The target is a bacterial antibiotic biosynthesis monooxygenase.

Target sequence: MLKYGLLAKLEAKPGMEREVATLLAGALPIAQGEHETRTWYAFRSGPTSFGIFDTFEDEHGREAHLQGQIAKALMDNADRLLARPPTIDKIDLMAAKN

Starting nanobody sequence: QVQLVESGGALVQPGGSLRLSCAASGFTVSDHAMRWYRQAPGKEREWVAYISGGEGDTSYEDSVKGRFTISRDDARNTVYLQMNSLKPEDTAVYYCAKQSLEDGVLKISSWGQGTQVTVSS

Predicted complex (target, then binder):
Amino acid sequence: MLKYGLLAKLEAKPGMEREVATLLAGALPIAQGEHETRTWYAFRSGPTSFGIFDTFEDEHGREAHLQGQIAKALMDNADRLLARPPTIDKIDLMAAKN
Amino acid sequence: QVQLVESGGALVQPGGSLRLSCAASGFTVSDHAMRWYRQAPGKEREWVAYISGGEGDTSYEDSVKGRFTISRDDARNTVYLQMNSLKPEDTAVYYCAKQSLEDGVLKISSWGQGTQVTVSS
């Protein structure tokens, strides 16, 4: 029963788009190992606009993800790759189709 | 108030070992990712080790892998850095750091004052 989500929004610096895409795609194995992260989608929504949307069954799993290795990778690479710090919104899922 | 107090830094010979402690107050350490950084004289502060919140998954900067171990004692609200096979290059002030999500941004929200490690013959 998925009730919790996170939406991260990333804006790449001009010229860094491929590196951002590589960073996000490369995080997939980490997400696969996070058993409490039920779904995980890394996406590109514009020429320099990227994001991650993921879902959890409880707040414990969401908090573990926020304090995990993907979050570390985003923090550690943000100044080099992104025009501004990533923004992360906690999401209450109101409806879902799986 | 949030406080991080490092201890355990000392002068040690090459090949020696030290265990650093980071006693935390004002929050529960297992709820947050915690980090060790170090800063050598004239150099920028660099990341050394990471322990995730919750399950306590760890990662390390390449030059310390296999020699350093980050760990956590939840009952004592304390993070440790076990440093083995110390080298002169490990000489630095070591800092404990707390990671938090604040206003939609992940950041280091608190730093300790640091503890000096000197590796010299």
């Amino acid at each position: 029963m998925l009730k919790y989500g996170l939406l991260a929004k990333l804006e790449a610096k001009p010229g860094m788009e491929r590196e951002v895409a590589t960073l996000l795609a490369g995080a997939l194995p980490i997400a696969q190992g996070e058993h409490e992260t039920r779904t995980w989608y890394a996406f590109r929504s514009g020429p320099t606009s990227f994001g991650i949307f993921d879902t959890f069954e409880d707040e414990h799993g969401r908090e573990a993800h926020l304090q995990g290795q993907i979050a570390k990778a985003l923090m550690d690479n943000a100044d080099r790759l992104l025009a501004r710090p990533p923004t992360i919104d906690k999401i209450d899922l109101m409806a879902a189709k799986n | 108030q949030v406080q991080l107090v490092e201890s355990g830094g000392a002068l040690v010979q090459p090949g020696g070992s030290l265990r650093l402690s980071c006693a935390a107050s004002g929050f529960t350490v297992s709820d947050h990712a915690m980090r060790w950084y170090r800063q050598a004289p004239g150099k920028e502060r660099e990341w050394v080790a990471y322990i995730s919140g919750g399950e306590g998954d760890t990662s390390y900067e390449d030059s310390v892998k296999g020699r350093f171990t980050i760990s956590r004692d939840d009952a004592r609200n304390t993070v440790y850095l076990q440093m083995n096979s110390l080298k002169p290059e490990d000489t630095a002030v070591y800092y404990c750091a707390k990671q938090s999500l604040e206003d939609g941004v992940l950041k280091i929200s608190s730093w300790g004052q640091g503890t000096q490690v000197t590796v010299s013959s």

Every structure and every effect on binding described here comes from computation, not from an experiment.

Problem. The starting nanobody is the first template, the design to beat. Could the edit L106V, in its CDR3, boost affinity for the target?

Solution. No, predicted binding falls sharply. Binder L106 rests against target A71, M75 and I88, a hydrophobic patch, whereas the valine mutant cannot be placed reliably on the target. Valine is also hydrophobic, but it is shorter and branches closer to the backbone, so it probably cannot fill the same space.

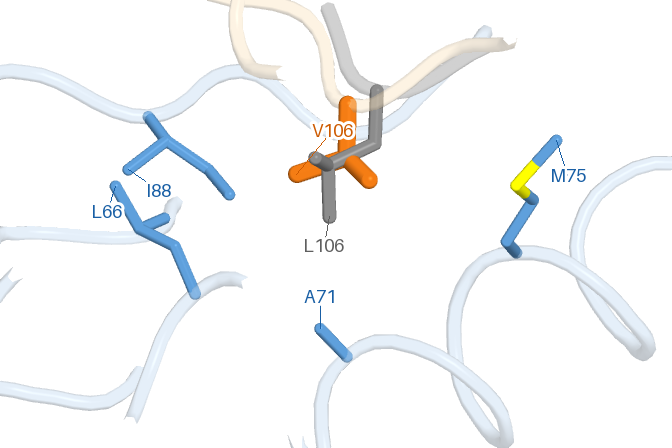
L106V beside target L66, A71, M75 and I88, with the old side chain gray, the new one orange and target residues blue. Dashes in these pictures mark polar contacts in a single prediction; some don't hold up in repeat predictions, and the text doesn't count them.

Problem. Does Q99L, in CDR3, compromise recognition of the target?

Solution. Yes, predicted recognition is badly compromised. Binder Q99 lies against target M75, and with leucine no dependable complex emerges. Leucine might seem a natural partner for methionine, so the result suggests that glutamine's shape or polar amide matters here.

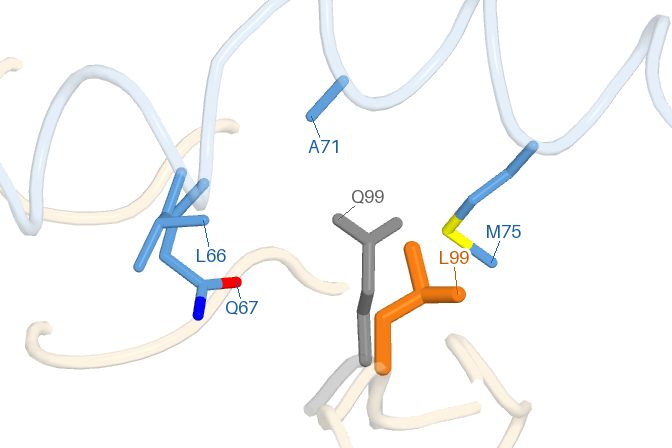
Q99L laid onto the template's pose, with target L66, Q67, A71 and M75.

Problem. Is it correct to say that the CDR1 mutant D31T outperforms the template in binding the target?

Solution. Correct; it is predicted to bind better and becomes the template. Aspartate and threonine both only graze target E63 and Q67, but new packing appears elsewhere: binder H32 meets target Q67, and binder D57 meets target Q69. Removing a negative charge near target E63 while keeping a small polar side chain may help the loops settle.

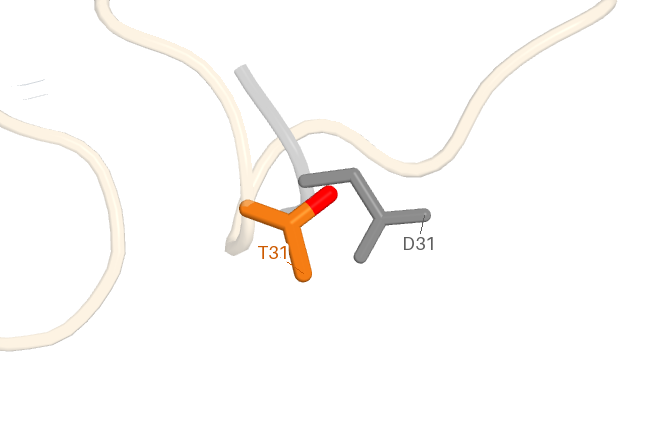
D31T, with no target residue close enough to be drawn.

Problem. In which direction does Q99K, in CDR3, push binding?

Solution. Steeply downward, by prediction. Binder Q99 leans on target M75, while the lysine mutant has no trustworthy binding arrangement. A charge beside that nonpolar side chain may be costly, but since leucine also fails, a specific need for glutamine's size and hydrogen-bonding ability fits better.

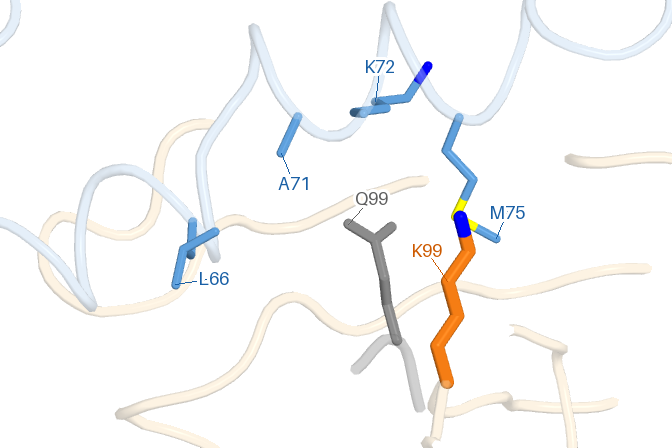
Q99K laid onto the template's pose, with target L66, A71, K72 and M75.

Problem. Could T31I, in CDR1, strengthen the binder's hold on the target?

Solution. No, it is expected to reduce binding. Isoleucine brushes target E63 and Q67 just as threonine does, so the contacts do not explain the loss. This peripheral position may prefer a small polar group to a larger hydrophobic one. Binder T31 stays.

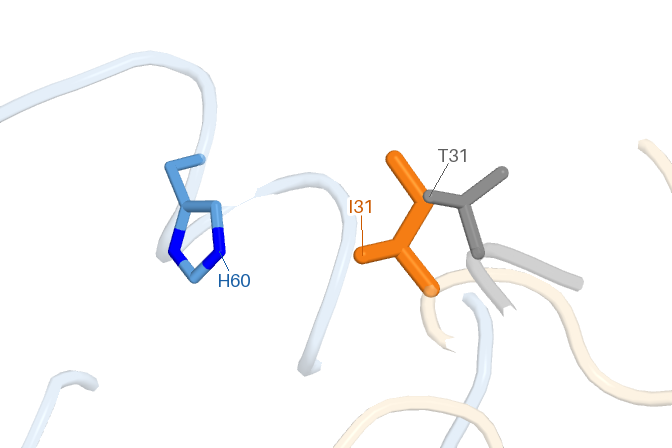
T31I, shown with target H60.

Problem. Does D57Y, in CDR2, compromise recognition of the target?

Solution. No, predicted recognition is essentially unaffected, and the edit is not kept. Both aspartate and tyrosine lie against target Q69. The aromatic ring finds no additional partner, so trading the charge for this much bulk apparently brings no net benefit.

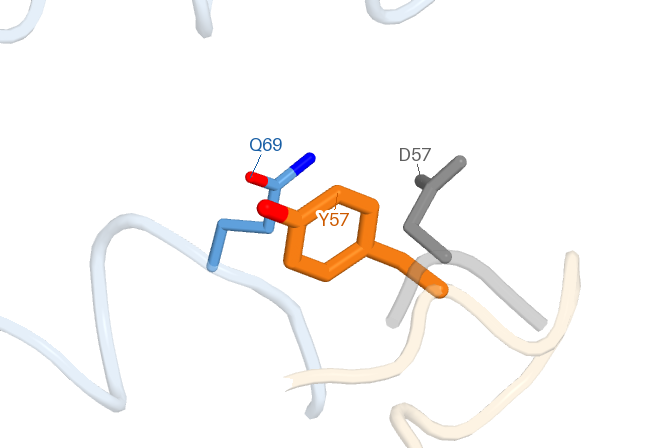
D57Y beside target Q69.

Problem. Is it correct to say that D57I, at the same position, outperforms the template?

Solution. Correct; modelled binding improves, and the template is now D31T+D57I. The partner is still target Q69, so the gain involves no new contact at this position. Because tyrosine also removes the charge without helping, the likelier explanation is shape: compact, branched isoleucine may fit better along the glutamine's methylene groups.

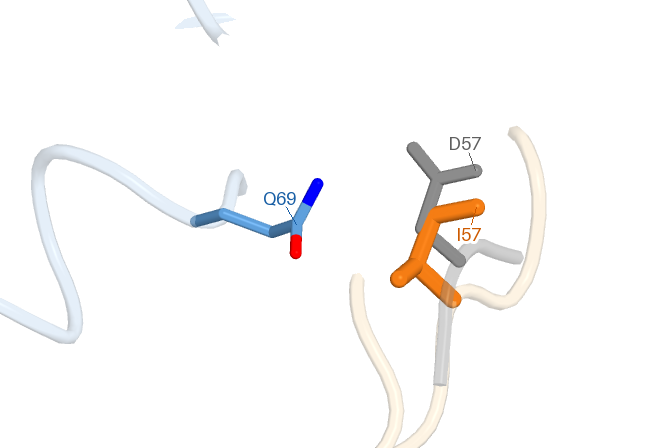
D57I beside target Q69.

Problem. In which direction does Y50V, in CDR2, push binding?

Solution. Far downward in the prediction. In the template, binder Y50 forms a hydrogen bond to the backbone of target G68 and presses against target K72. The mutant yields no reliable complex. Valine has neither the hydroxyl nor the reach of tyrosine, and presumably gives up both interactions.

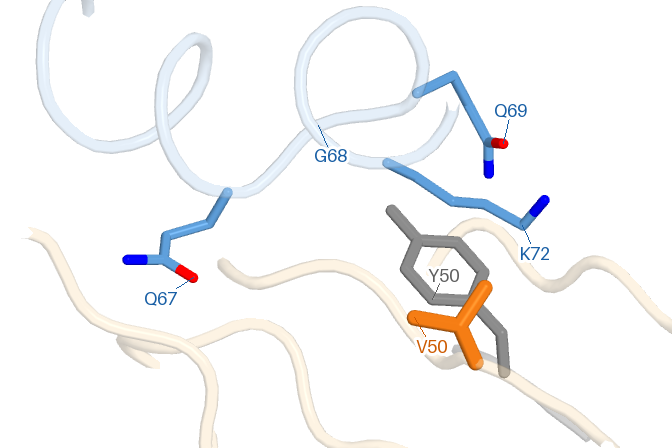
Y50V with target Q67, G68, Q69 and K72.

Problem. Could L106S, in CDR3, boost affinity for the target?

Solution. No, computed binding drops greatly. Binder L106 covers target A71, M75 and I88, and with serine the nanobody's placement becomes uncertain. A small polar side chain is a poor match for that nonpolar surface. Taken with the valine result, this suggests that the patch needs a hydrophobic side chain long enough to reach it.

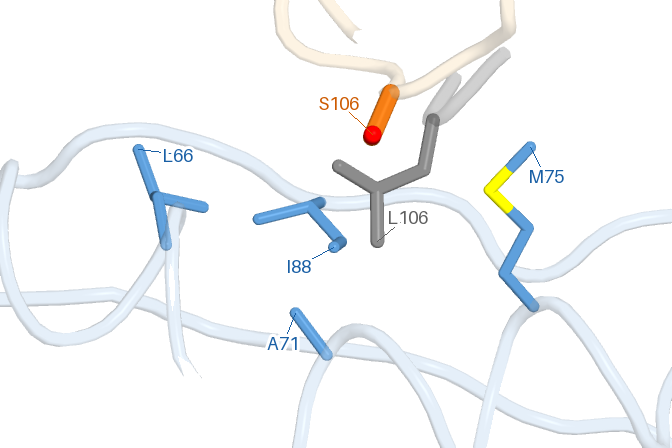
L106S laid onto the template's pose, with target L66, A71, M75 and I88.

Problem. Does Y50R, in CDR2, compromise recognition of the target?

Solution. Yes, the predicted loss is severe. Binder Y50 bonds to the backbone of target G68 and lies along target K72, but no convincing complex is found with arginine. Although arginine is long and can donate hydrogen bonds, it probably cannot mimic a rigid ring tipped with a hydroxyl. It would also bring a positive charge near the target's lysine.

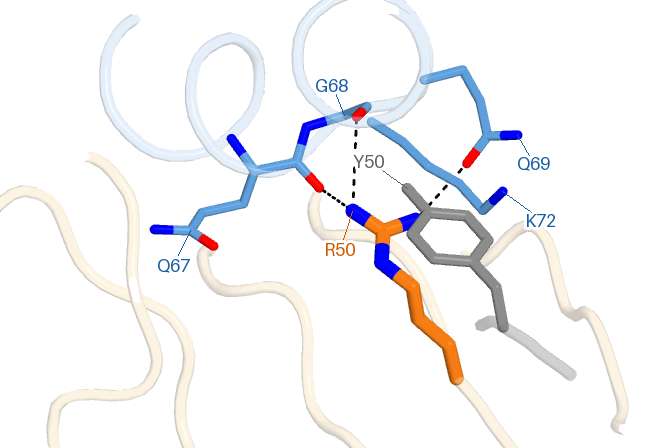
Y50R with target Q67, G68, Q69 and K72.

Problem. Is it correct to say that the CDR3 mutant K107Y outperforms the template?

Solution. Incorrect; it is predicted to underperform by a wide margin. Binder K107 makes only glancing contact with target M75, yet the tyrosine mutant cannot be positioned with confidence. So faint a contact does not explain the loss; an effect on the shape of CDR3 is one possibility.

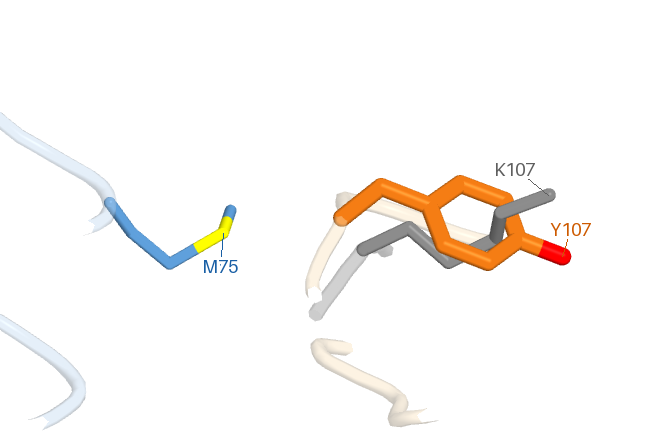
K107Y near target M75.

Problem. In which direction does G54Y, in CDR2, push binding?

Solution. Strongly upward, by prediction, and the template becomes D31T+G54Y+D57I. Binder G54 has no consistent contact with the target, whereas tyrosine spreads across target H60, E63, A64 and Q67. Binder Y50 also gains a hydrogen bond to the backbone of target Q67. The broad ring probably helps by covering a helical surface that glycine, lacking a side chain, leaves unused.

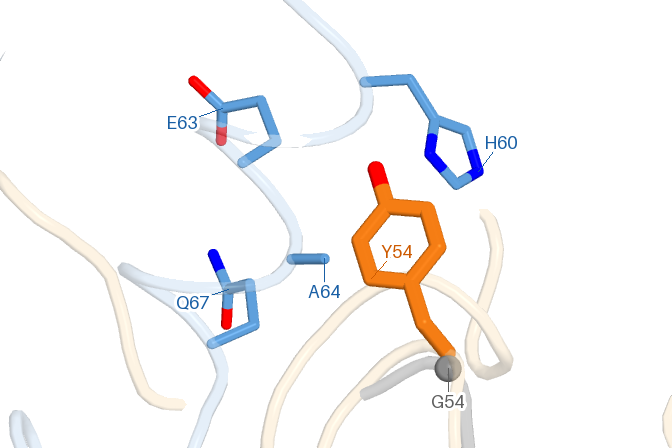
G54Y with target H60, E63, A64 and Q67.

Problem. Could T31S, in CDR1, boost affinity for the target?

Solution. No, binding is expected to stay level, so the template keeps T31. Threonine and serine each just skim target Q67. Threonine's methyl group seems dispensable, and the results with aspartate and isoleucine fit a preference for a small, uncharged, polar side chain.

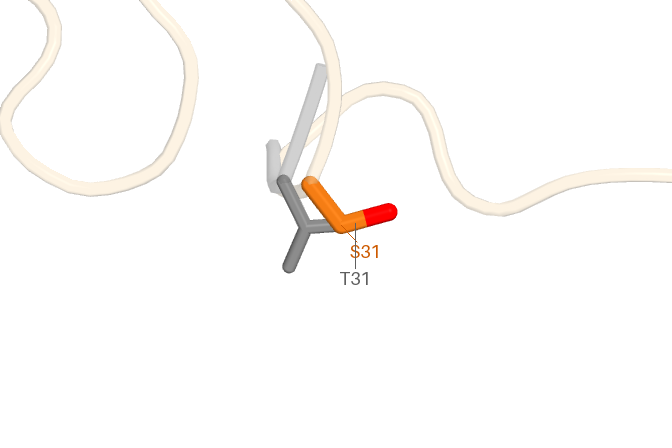
T31S, with no target residue near enough to be drawn.

Problem. Does I108E, in CDR3, compromise recognition of the target?

Solution. No, predicted recognition is about the same, and the template keeps I108. Isoleucine sits against target M75, which glutamate hardly reaches. Binder R35 loses its salt bridge to target D76, and target Q67 loses both its hydrogen bond from binder Y50 and its packing with binder Y54. Meanwhile, binder Q99 gains a hydrogen bond to the backbone of target L66. That may compensate in part, though the contacts do not fully explain the even result.

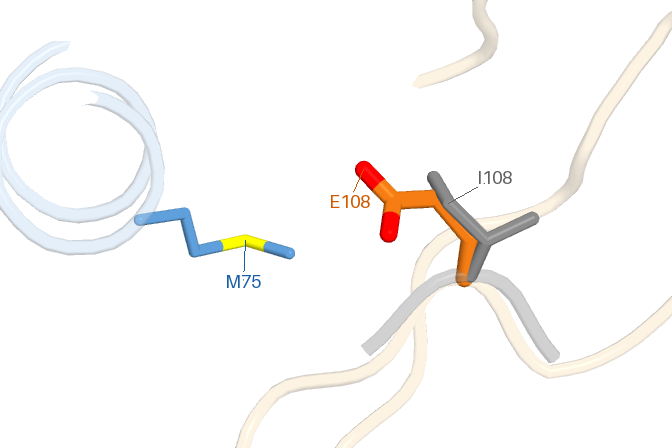
I108E near target M75.

Problem. Is it correct to say that V105I, in CDR3, outperforms the template?

Solution. Incorrect; computed performance is on par, and the edit is set aside. Binder V105 lightly touches target P85 and P86, while the longer isoleucine settles against target P85 and T87. The added packing is apparently too minor to matter: closer contact need not mean better predicted binding.

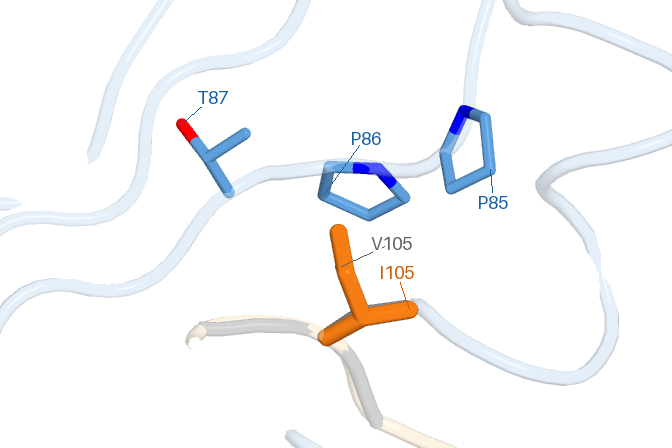
V105I with target P85, P86 and T87.

Problem. In which direction does H32Y, in CDR1, push binding?

Solution. Nowhere; predicted binding stays put, and binder H32 is retained. Histidine and tyrosine both rest on target Q67. Either flat ring seems able to supply this contact, and the larger one picks up no further partner.

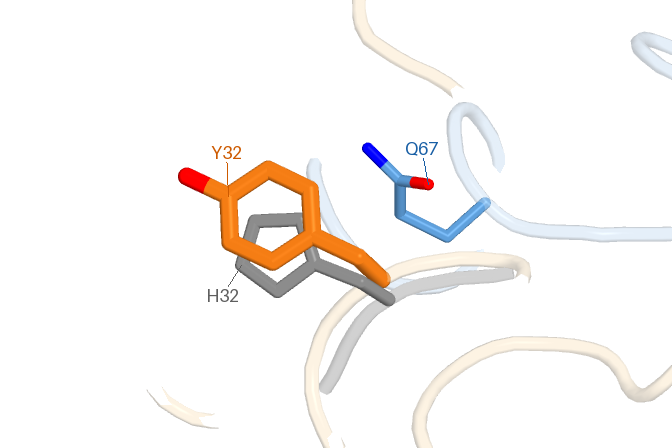
H32Y beside target Q67.

Problem. Could R35V, in CDR1, tighten binding to the target?

Solution. No, it is predicted to weaken binding greatly. Binder R35 lies against target M75 and forms a salt bridge with target D76, whereas valine keeps no consistent target contact. Binder I108 also loses its packing with target M75, and a new contact between binder L101 and target K90 does not make up the difference. Since I108E loses the salt bridge at no net cost, arginine's long reach to target M75 may matter alongside its charge.

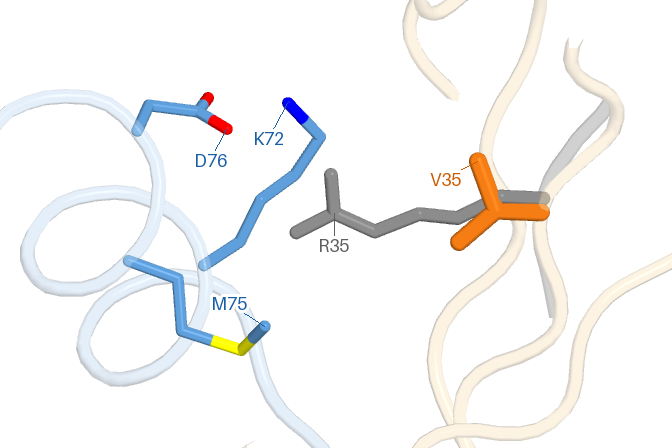
R35V with target K72, M75 and D76.

Problem. Does Y50G, in CDR2, compromise recognition of the target?

Solution. Yes, modelled recognition suffers heavily. In this template, binder Y50 hydrogen-bonds to the backbone of target Q67 and G68 and rests against target K72. The glycine mutant has no well-defined bound position. Glycine removes the side chain altogether, and with valine and arginine also failing, the site appears to depend on tyrosine's particular shape and chemistry.

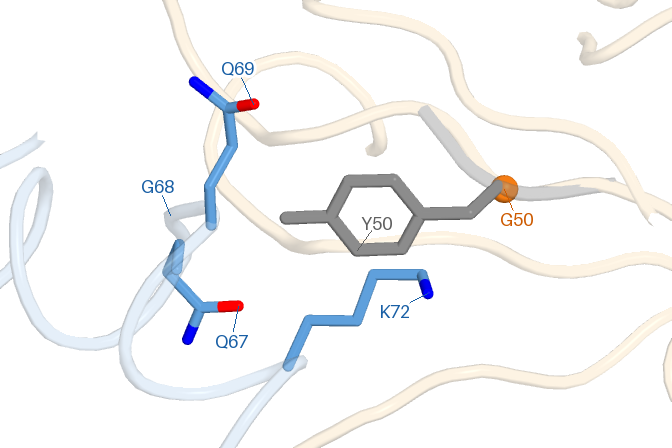
Y50G laid onto the template's pose, with target Q67, G68, Q69 and K72.

The best design in the series is D31T+G54Y+D57I, which is predicted to bind far better than the starting nanobody and has a confidently modelled interface.

Its sequence: QVQLVESGGALVQPGGSLRLSCAASGFTVSTHAMRWYRQAPGKEREWVAYISGYEGITSYEDSVKGRFTISRDDARNTVYLQMNSLKPEDTAVYYCAKQSLEDGVLKISSWGQGTQVTVSS

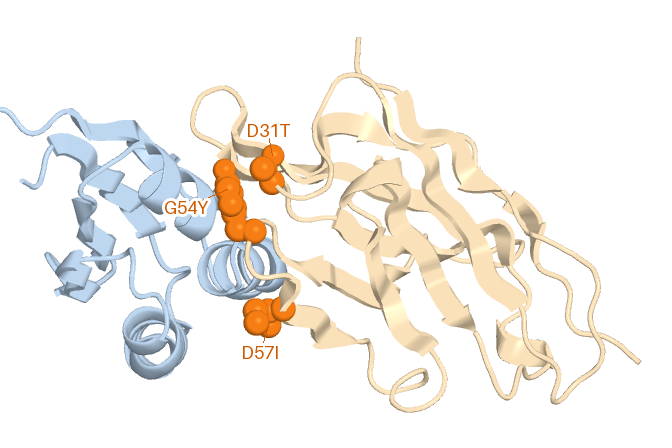
The whole final complex, with the target pale blue, the binder pale orange and the side chains that differ from the start as orange spheres.

For this target, the predictions favor a binder that holds both the stretch from target H60 to K72 and the hydrophobic patch around target M75 and I88. On the first, they favor tyrosine at binder position 50 for backbone hydrogen bonds and packing, tyrosine at 54 to cover the helix, and isoleucine at 57 against target Q69. Nearby, binder position 31 does best with threonine or serine, and 32 accepts histidine or tyrosine. On the patch, they favor leucine at binder position 106, glutamine at 99 and arginine at 35, which also pairs with target D76.

The modelled interface also includes backbone hydrogen bonds from binder A33 and G53 to target Q67 and from binder G104 to target I88, along with packing by binder W47 and L101, although no edit tests these positions. The predictions argue against shortening binder R35 or L106, replacing Y50 or Q99, putting aspartate or isoleucine at 31, and exchanging K107 for tyrosine. They reward added bulk most at binder position 54, where it reaches target surface that glycine cannot.